A tryptophan, carried on a loop, was the most distinctive residue of the site chosen on a DNA-binding protein from Thermofilum. Around it lay several β-strands and a short stretch of helix, and a 70-residue minibinder was modelled against this surface. Nothing was measured: the structures were predictions, and the effect of each mutation was judged from how the prediction model scored the interface.

Target sequence: MGFTAASMLARVESLEKLSYAKVTRLRLGDGQRKVEVEIPDRVLAEAGLTPGEGDLLEVEVRKELGDTRDWDIVMRGEVYLKRSNPPRVYVSLWGLQLVLEDPEALKNFDIGDKLYLFIRAKK

Starting binder: QEYPKKFYGLIQITKKDGTRKYYYTRRNKDGSVSVFEIKKLKSLEDFSESTEEKLKSMSEEEIEEFLAKI

Predicted structure:
């Protein structure tokens, strides 16, 4: 089992199509925490995901890979920046960005830490 | 923003039928994102640091050829 550092049921609050890059930027929230993530359009299509505003996604952030069964998308990253007001952890997915806006993430992650982002549609 | 050199975008997807696919991604200097399938990969943990280092210097054509072999 991987170490789960965050787990949330998040609503898609907005999305931005980065058409030149063929990437979608998702802004997700659960009322307390926010996640912003860039995902290639090809990856969304291959996973069978067409997220829109108001849709629900389950999101996990793990420090170790663990079991990937039952998840639609898993992305590997490394923390490169932390900010405290608001509390944010910036994660490089190398060419793609993940931002975790969460006080607990700020406490639990340091620059250089490796992590995995897990995403699935609520079924 | 500046990213650590050691990590390249590695993505696993699971299709509806349970089939898993793996992708390598790279953000280009012009802002575009290249996406390459890694057909023989079985886990995100199987992609070695030495493979990542080799890919950093390759053209898109070289990457496609290399990833088709592994």
């Amino acid at each position: 089992m991987g170490f789960t550092a965050a787990s949330m049921l998040a609503r898609v609050e907005s999305l931005e199509k980065l058409s030149y890059a063929k990437v979608t930027r998702l802004r997700l929230g659960d009322g307390q925490r926010k996640v912003e993530v860039e995902i290639p359009d090809r990856v969304l299509a291959e996973a069978g995901l067409t997220p829109g505003e108001g849709d629900l996604l389950e999101v996990e952030v793990r420090k170790e890979l663990g079991d990937t069964r039952d998840w639609d998308i898993v992305m590997r990253g490394e923390v490169y920046l932390k900010r405290s007001n608001p509390p944010r952890v910036y994660v490089s997915l190398w060419g793609l960005q993940l931002v975790l806006e969460d006080p607990e993430a700020l406490k639990n992650f340091d620059i250089g830490d490796k992590l995995y982002l897990f995403i699935r549609a609520k079924k | 923003q500046e990213y650590p050199k050691k990590f390249y975008g590695l993505i696993q997807i699971t299709k509806k039928d349970g089939t898993r696919k793996y992708y390598y991604t790279r953000r280009n200097k012009d802002g575009s994102v290249s996406v390459f399938e890694i057909k023989k990969l079985k886990s995100l943990e199987d992609f070695s640091e030495s493979t990542e280092e080799k890919l950093k210097s390759m053209s898109e054509e070289e990457i496609e050829e290399f990833l088709a072999k592994i």

The binder's first strand paired with the target's backbone at Asp72, Val74 and Arg76. Its N-terminal loop lay over the target's Tyr80, Ser92 and that tryptophan, Trp94, while its second and third strands reached the target's Glu38, Glu46 and nearby hydrophobic residues. Each mutant was built from and compared with the current lead, initially the starting binder.

With p.Gln1Ser + p.Ile11Glu + p.Ser32Gly, predicted binding was weaker. In the binder's first strand, Ile11 had rested against the target's Pro40, Val43 and Met75. Glutamate kept only the last two and brought a charge into a nonpolar patch, which was probably costly. The binder also lost the hydrogen bond from Gln1 to the target's Gln97.

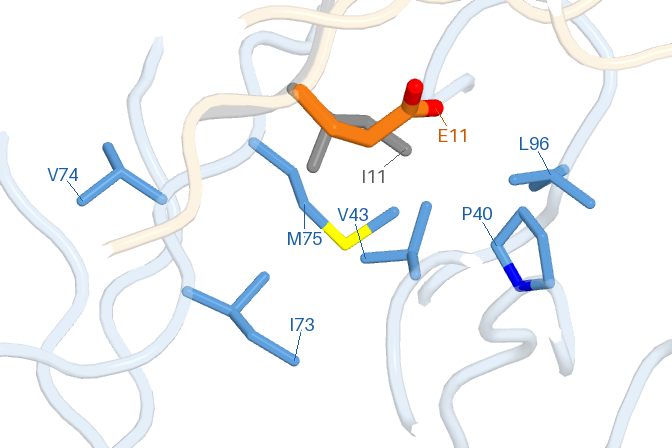
The p.Ile11Glu mutation beside target Pro40, Val43 and Met75, with the old side chain gray, the new one orange and target residues blue. Throughout, dashed lines are the polar contacts of just the one model drawn; the description keeps to bonds found in a majority of the models.

The mutant p.Pro4Phe + p.Phe7Gly was superior by the score and became the current lead. In the binder's N-terminal loop, Phe4 kept proline's contact with the target's Tyr80, reached Gly95 and made a backbone hydrogen bond to Ser92. Gly7 gave up phenylalanine's contacts with the target's Glu78 and Lys114. Glycine's flexibility may have let the loop settle differently, although neither mutation was tested alone.

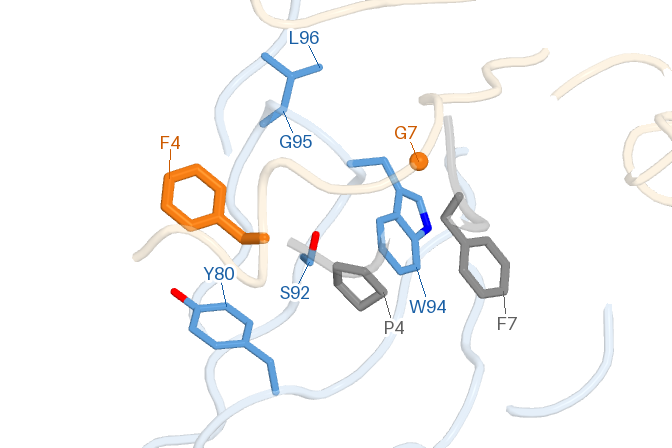
The p.Pro4Phe + p.Phe7Gly mutations near target Tyr80, Ser92 and Trp94, with the old binder laid onto the new pose.

Next came p.Tyr3Phe + p.Gly9Gln, and predicted binding weakened. Either ring at binder position 3 touched the target's Tyr80. Gln9 added contacts with the target's Arg76, Leu93 and Trp94, but its neighbour Leu10 lost the backbone bond to Arg76. The new side chain may have wedged the paired strands apart.

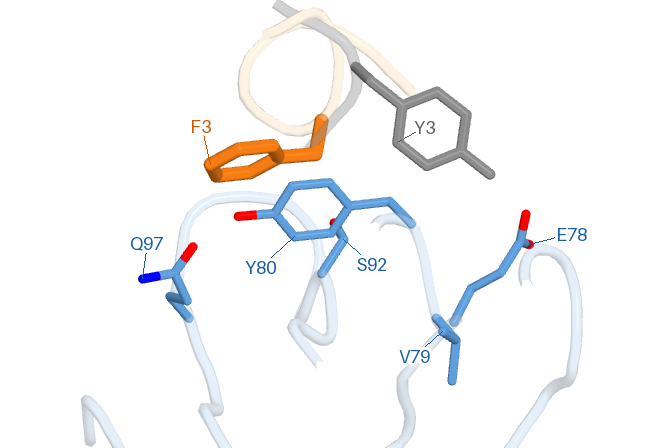
The p.Tyr3Phe mutation near target Glu78, Tyr80 and Ser92.

For p.Lys5Glu + p.Thr25Val + p.Glu52Ala, predicted binding was stronger, and all three were carried forward. Binder Glu5 lay against the target's Trp94, where lysine had only grazed Gly95. In the second strand, Val25 engaged the target's Leu96 more fully than threonine had, plausibly because a methyl suits a hydrophobic neighbour better than a hydroxyl does. Binder position 52 made no consistent contact in either design.

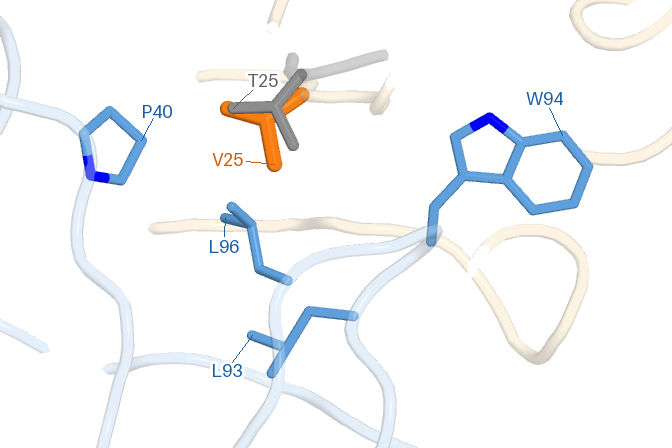
The p.Thr25Val mutation among target Pro40, Trp94 and Leu96.

The pair p.Phe4Leu + p.Lys56Leu proved inferior by the score. Binder Leu4 touched the target's Tyr80 but lacked the backbone bond that Phe4 now made to Gly95. In the binder's helix, Lys56 had leaned on the target's Trp94, and leucine did not. A lysine can lay its long chain and positive charge against an aromatic ring, so this loss may have mattered.

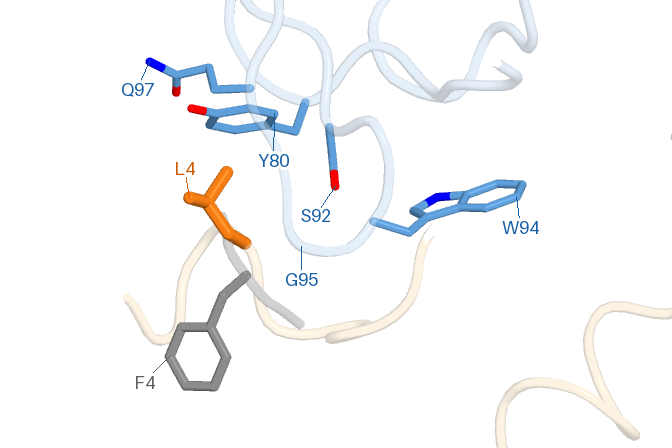
The p.Phe4Leu mutation near target Tyr80, Trp94 and Gly95.

Predicted binding fell with p.Tyr8Leu + p.Leu10Gln + p.Leu44Ile. Binder position 8 lost its contact with the target's Arg76, although Gln10 kept the strand pairing and added a hydrogen bond to that arginine. Binder Ile44 still touched the target's Leu65 and Val74 but exchanged Tyr116 for Arg76. The extra hydrogen bond apparently did not make up for the altered packing.

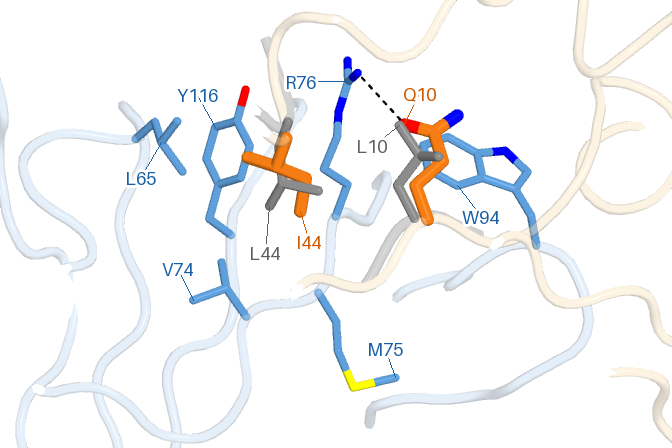
The p.Leu44Ile and p.Leu10Gln mutations with target Leu65, Val74, Arg76 and Tyr116.

With p.Ile13Glu + p.Phe47Leu, predicted binding was far weaker. Binder Ile13 had sat against Glu46 and Ala47 of the target's helix. Glutamate occupied the same place, putting two negative charges close together, so repulsion was the likely cause. Binder Phe47 had only a marginal contact to lose.

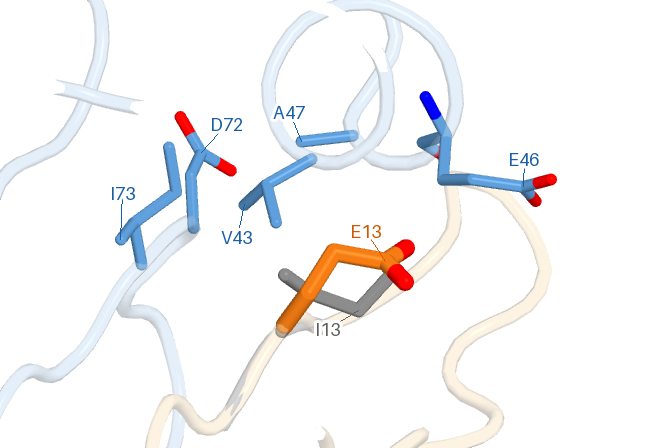
The p.Ile13Glu mutation beside target Val43, Glu46 and Ala47.

The combination p.Tyr3Phe + p.Val25Gly + p.Arg27Tyr was markedly inferior by the score. Arg27, in the binder's second strand, had formed a salt bridge with the target's Glu38 and hydrogen bonds to the backbone of Trp94 and Gly95. Tyrosine replaced these with a contact to Leu96. Binder Gly25 lost its own hold on that leucine, and Phe3 touched fewer residues than Tyr3 had. Any of these losses could have contributed.

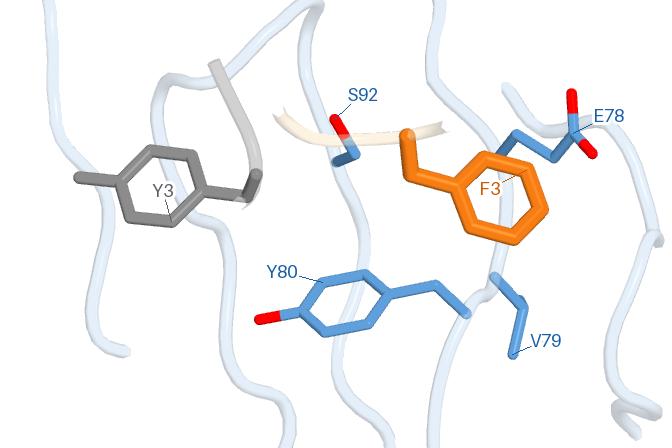
The p.Tyr3Phe mutation near target Tyr80 and Ser92, with the old binder laid onto the new pose.

Predicted binding dropped sharply for p.Glu5Asn + p.Gly7Asp + p.Leu10Phe. Binder Leu10 had met the target's Arg76 through both backbone and side chain, whereas phenylalanine merely brushed it, suggesting that the ring was too bulky for the strand pairing. In the binder's loop, Asn5 lost the contact with the target's Trp94, and Asp7 gained nothing substantial.

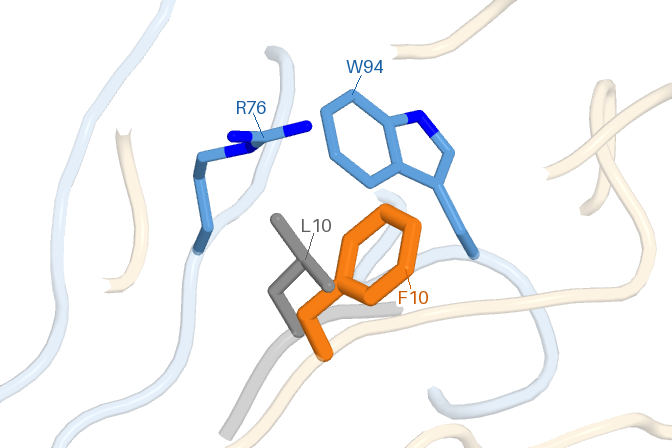
The p.Leu10Phe mutation beside target Arg76 and Trp94.

The mutant p.Arg26Glu + p.Arg27Ser + p.Ser43Gly had weaker predicted binding. Binder Arg26 had lain against the target's Trp94, which glutamate scarcely reached, and Ser27 could not replace the salt bridge to the target's Glu38. Losing both arginines probably outweighed the change at binder position 43, which had been peripheral.

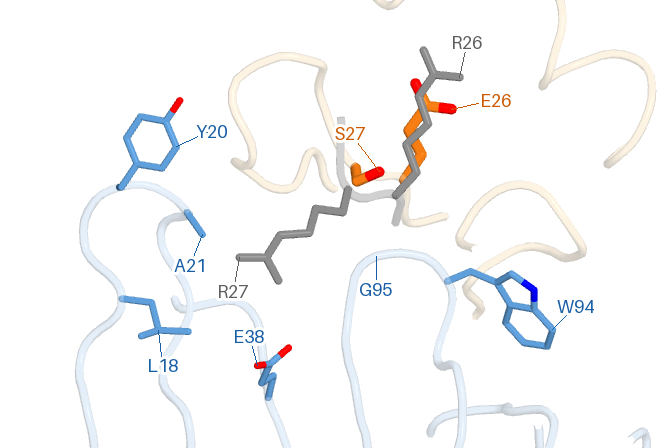
The p.Arg27Ser and p.Arg26Glu mutations near target Glu38, Trp94 and Gly95.

For p.Gly7Phe + p.Ile11Ala + p.Lys15Ser, predicted binding was much weaker. Binder Ala11 was too small to cover the target's Pro40, Val43 and Met75, and Ser15 lost the salt bridge to Glu46. Restoring phenylalanine at binder position 7 did not restore its original contacts. Together with the earlier glutamate, the alanine suggested that position 11 needed hydrophobic bulk.

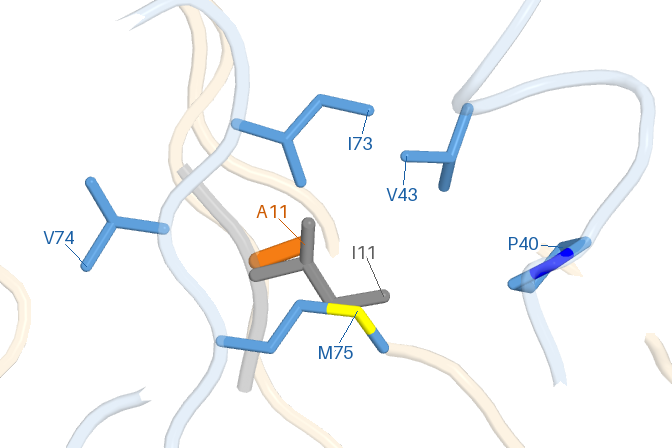
The p.Ile11Ala mutation among target Pro40, Val43 and Met75.

After p.Arg20Lys + p.Glu45Leu, predicted binding was essentially unchanged, and the current lead stayed. Binder Lys20 lost arginine's hydrogen bond to the target's Thr68, while Leu45 touched the target's Leu65 as glutamate had. Both positions seemed tolerant, unless their effects cancelled.

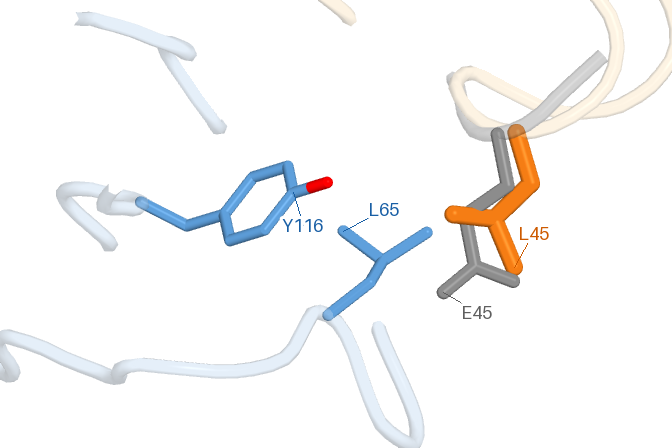
The p.Glu45Leu mutation near target Leu65 and Tyr116.

The pair p.Arg27Ile + p.Glu37Ala was inferior by the score. Binder Ile27 still touched the target's Gly95 but lost the salt bridge to Glu38 and the bonds to the tryptophan loop. Since binder position 37 hardly met the target before or after, the arginine was the likelier loss, consistent with the tyrosine and serine mutants.

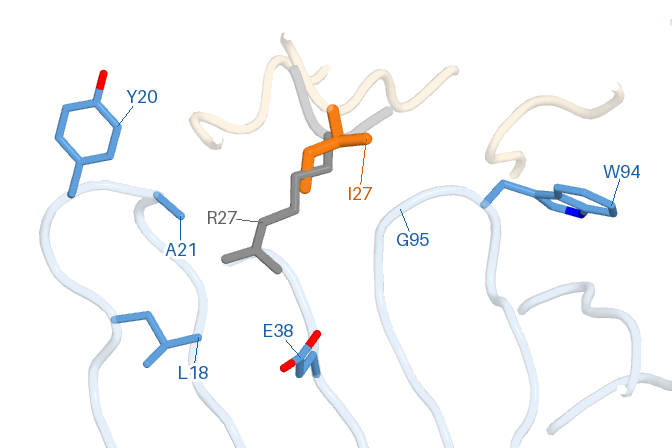
The p.Arg27Ile mutation near target Glu38, Trp94 and Gly95.

Predicted binding was weaker with p.Tyr8Phe + p.Gln12Val. Binder Phe8 kept the contact with the target's Arg76. Val12 preserved the strand pairing with the target's Val74 but lost glutamine's hydrogen bond to Thr68. That bond, or the fit of a short branched side chain, might have been responsible, but the contacts did not settle it.

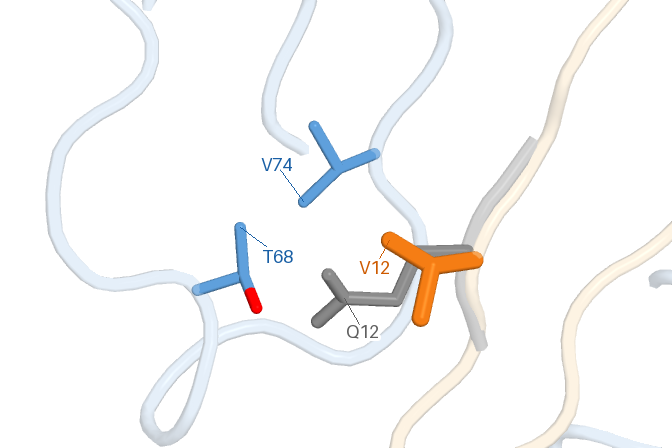
The p.Gln12Val mutation beside target Thr68 and Val74.

The loop mutant p.Lys6Arg + p.Gly7Glu was inferior by the score. Binder Arg6 gained a salt bridge to the target's Glu78 but lost the backbone bonds that Lys6 had made to Ser92 and Trp94. Binder Glu7 only skimmed the tryptophan. The loop had apparently shifted, at a cost the salt bridge did not repay.

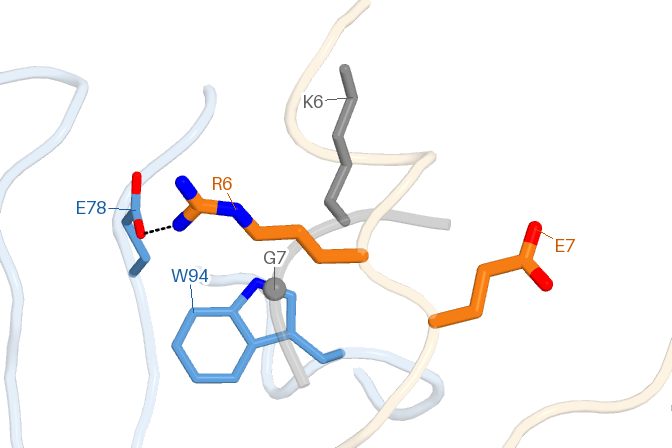
The p.Lys6Arg + p.Gly7Glu mutations near target Glu78 and Trp94, with the old binder laid onto the new pose.

With p.Tyr3Val + p.Tyr8Pro, predicted binding strengthened, and this mutant became the current lead. Binder Val3 kept only the contact with the target's Tyr80, and Pro8 rested on Arg76 as tyrosine had. Elsewhere, binder Tyr23 gained a hydrogen bond to the target's Glu46, while Lys15 lost its salt bridge there. These contacts did not explain the gain, though proline may have stiffened the loop in a useful shape.

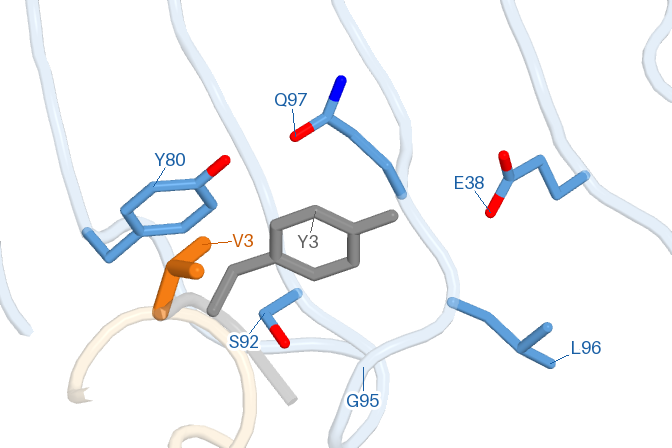
The p.Tyr3Val mutation near target Tyr80, Ser92 and Gln97.

The mutant p.Tyr23Arg + p.Arg26Asn + p.Ser32Glu was far inferior by the score. Binder Arg23 turned the hydrogen bond with the target's Glu46 into a salt bridge, but also came close to the target's Arg42, where it was probably repelled. Binder Asn26 lost the contact with the target's Trp94, and Glu32 drew away from Tyr20.

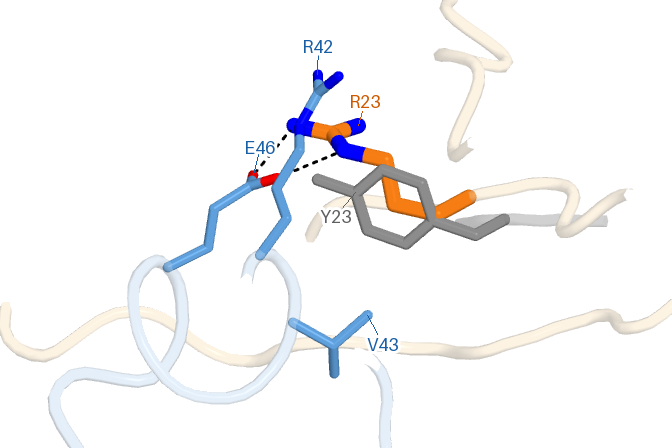
The p.Tyr23Arg mutation beside target Arg42, Val43 and Glu46.

For p.Phe4Thr + p.Gly7Leu, predicted binding was much weaker. Binder position 4 touched the target only lightly with either residue. Leu7 lay against the target's Glu78 but lost glycine's backbone bond to it, and binder Glu5 and Lys6 lost contacts too. As with aspartate, phenylalanine and glutamate, a side chain at position 7 may have disturbed the loop.

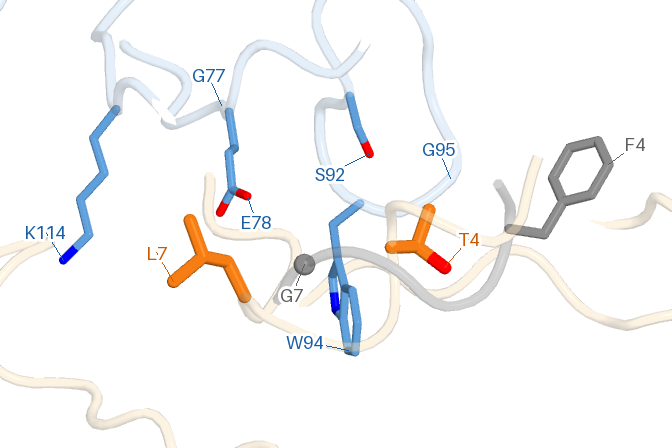
The p.Phe4Thr + p.Gly7Leu mutations near target Glu78, Ser92 and Trp94, with the old binder laid onto the new pose.

The pair p.Gln12Met + p.Asp30Leu left predicted binding about level and was not adopted. Binder Met12 kept the strand pairing and the packing against the target's Thr68 and Val74, without the side-chain hydrogen bond. Binder Leu30 lost a hydrogen bond to the target's Tyr20. Neither bond seemed essential, and the comparison with valine suggested that length mattered more than polarity at position 12.

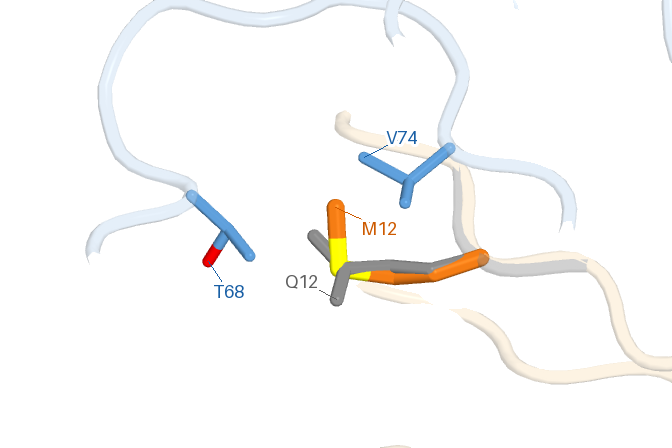
The p.Gln12Met mutation beside target Thr68 and Val74.

The best design overall therefore carried p.Tyr3Val + p.Pro4Phe + p.Lys5Glu + p.Phe7Gly + p.Tyr8Pro + p.Thr25Val + p.Glu52Ala. It was far superior to the starting binder by the score, and its interface was predicted with confidence.

Final binder: QEVFEKGPGLIQITKKDGTRKYYYVRRNKDGSVSVFEIKKLKSLEDFSESTAEKLKSMSEEEIEEFLAKI

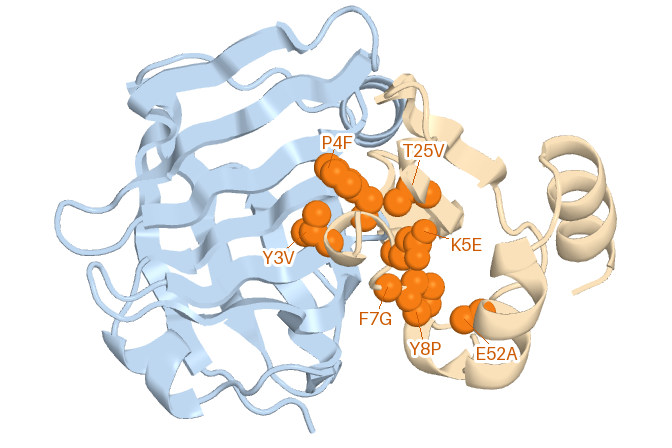
The whole final complex, with the target pale blue, the binder pale orange and side chains that differ from the start as orange spheres.

Because mutations always came in groups, the preferences at single positions remained inferences. The predictions favored a binder strand paired with the target's Asp72, Val74 and Arg76, with glycine at position 9, leucine at 10 and a long side chain at 12. They favored isoleucine at binder positions 11 and 13 against the target's Pro40, Val43, Met75 and Ala47, valine at 25 against Leu96, and leucine at 44 against Leu65, Val74 and Tyr116.

Around the target's Trp94, the favored binder had arginine at 26, lysine at 56 and an arginine at 27 that also reached the target's Glu38. Its N-terminal loop combined Val3, Phe4, Glu5, Gly7 and Pro8, with Lys6 bonded to the target through its backbone. The predictions argued against a charged or small residue at binder position 11, an acid at 13 beside the target's Glu46, an arginine at 23 beside the target's Arg42, and anything larger than glycine at 7.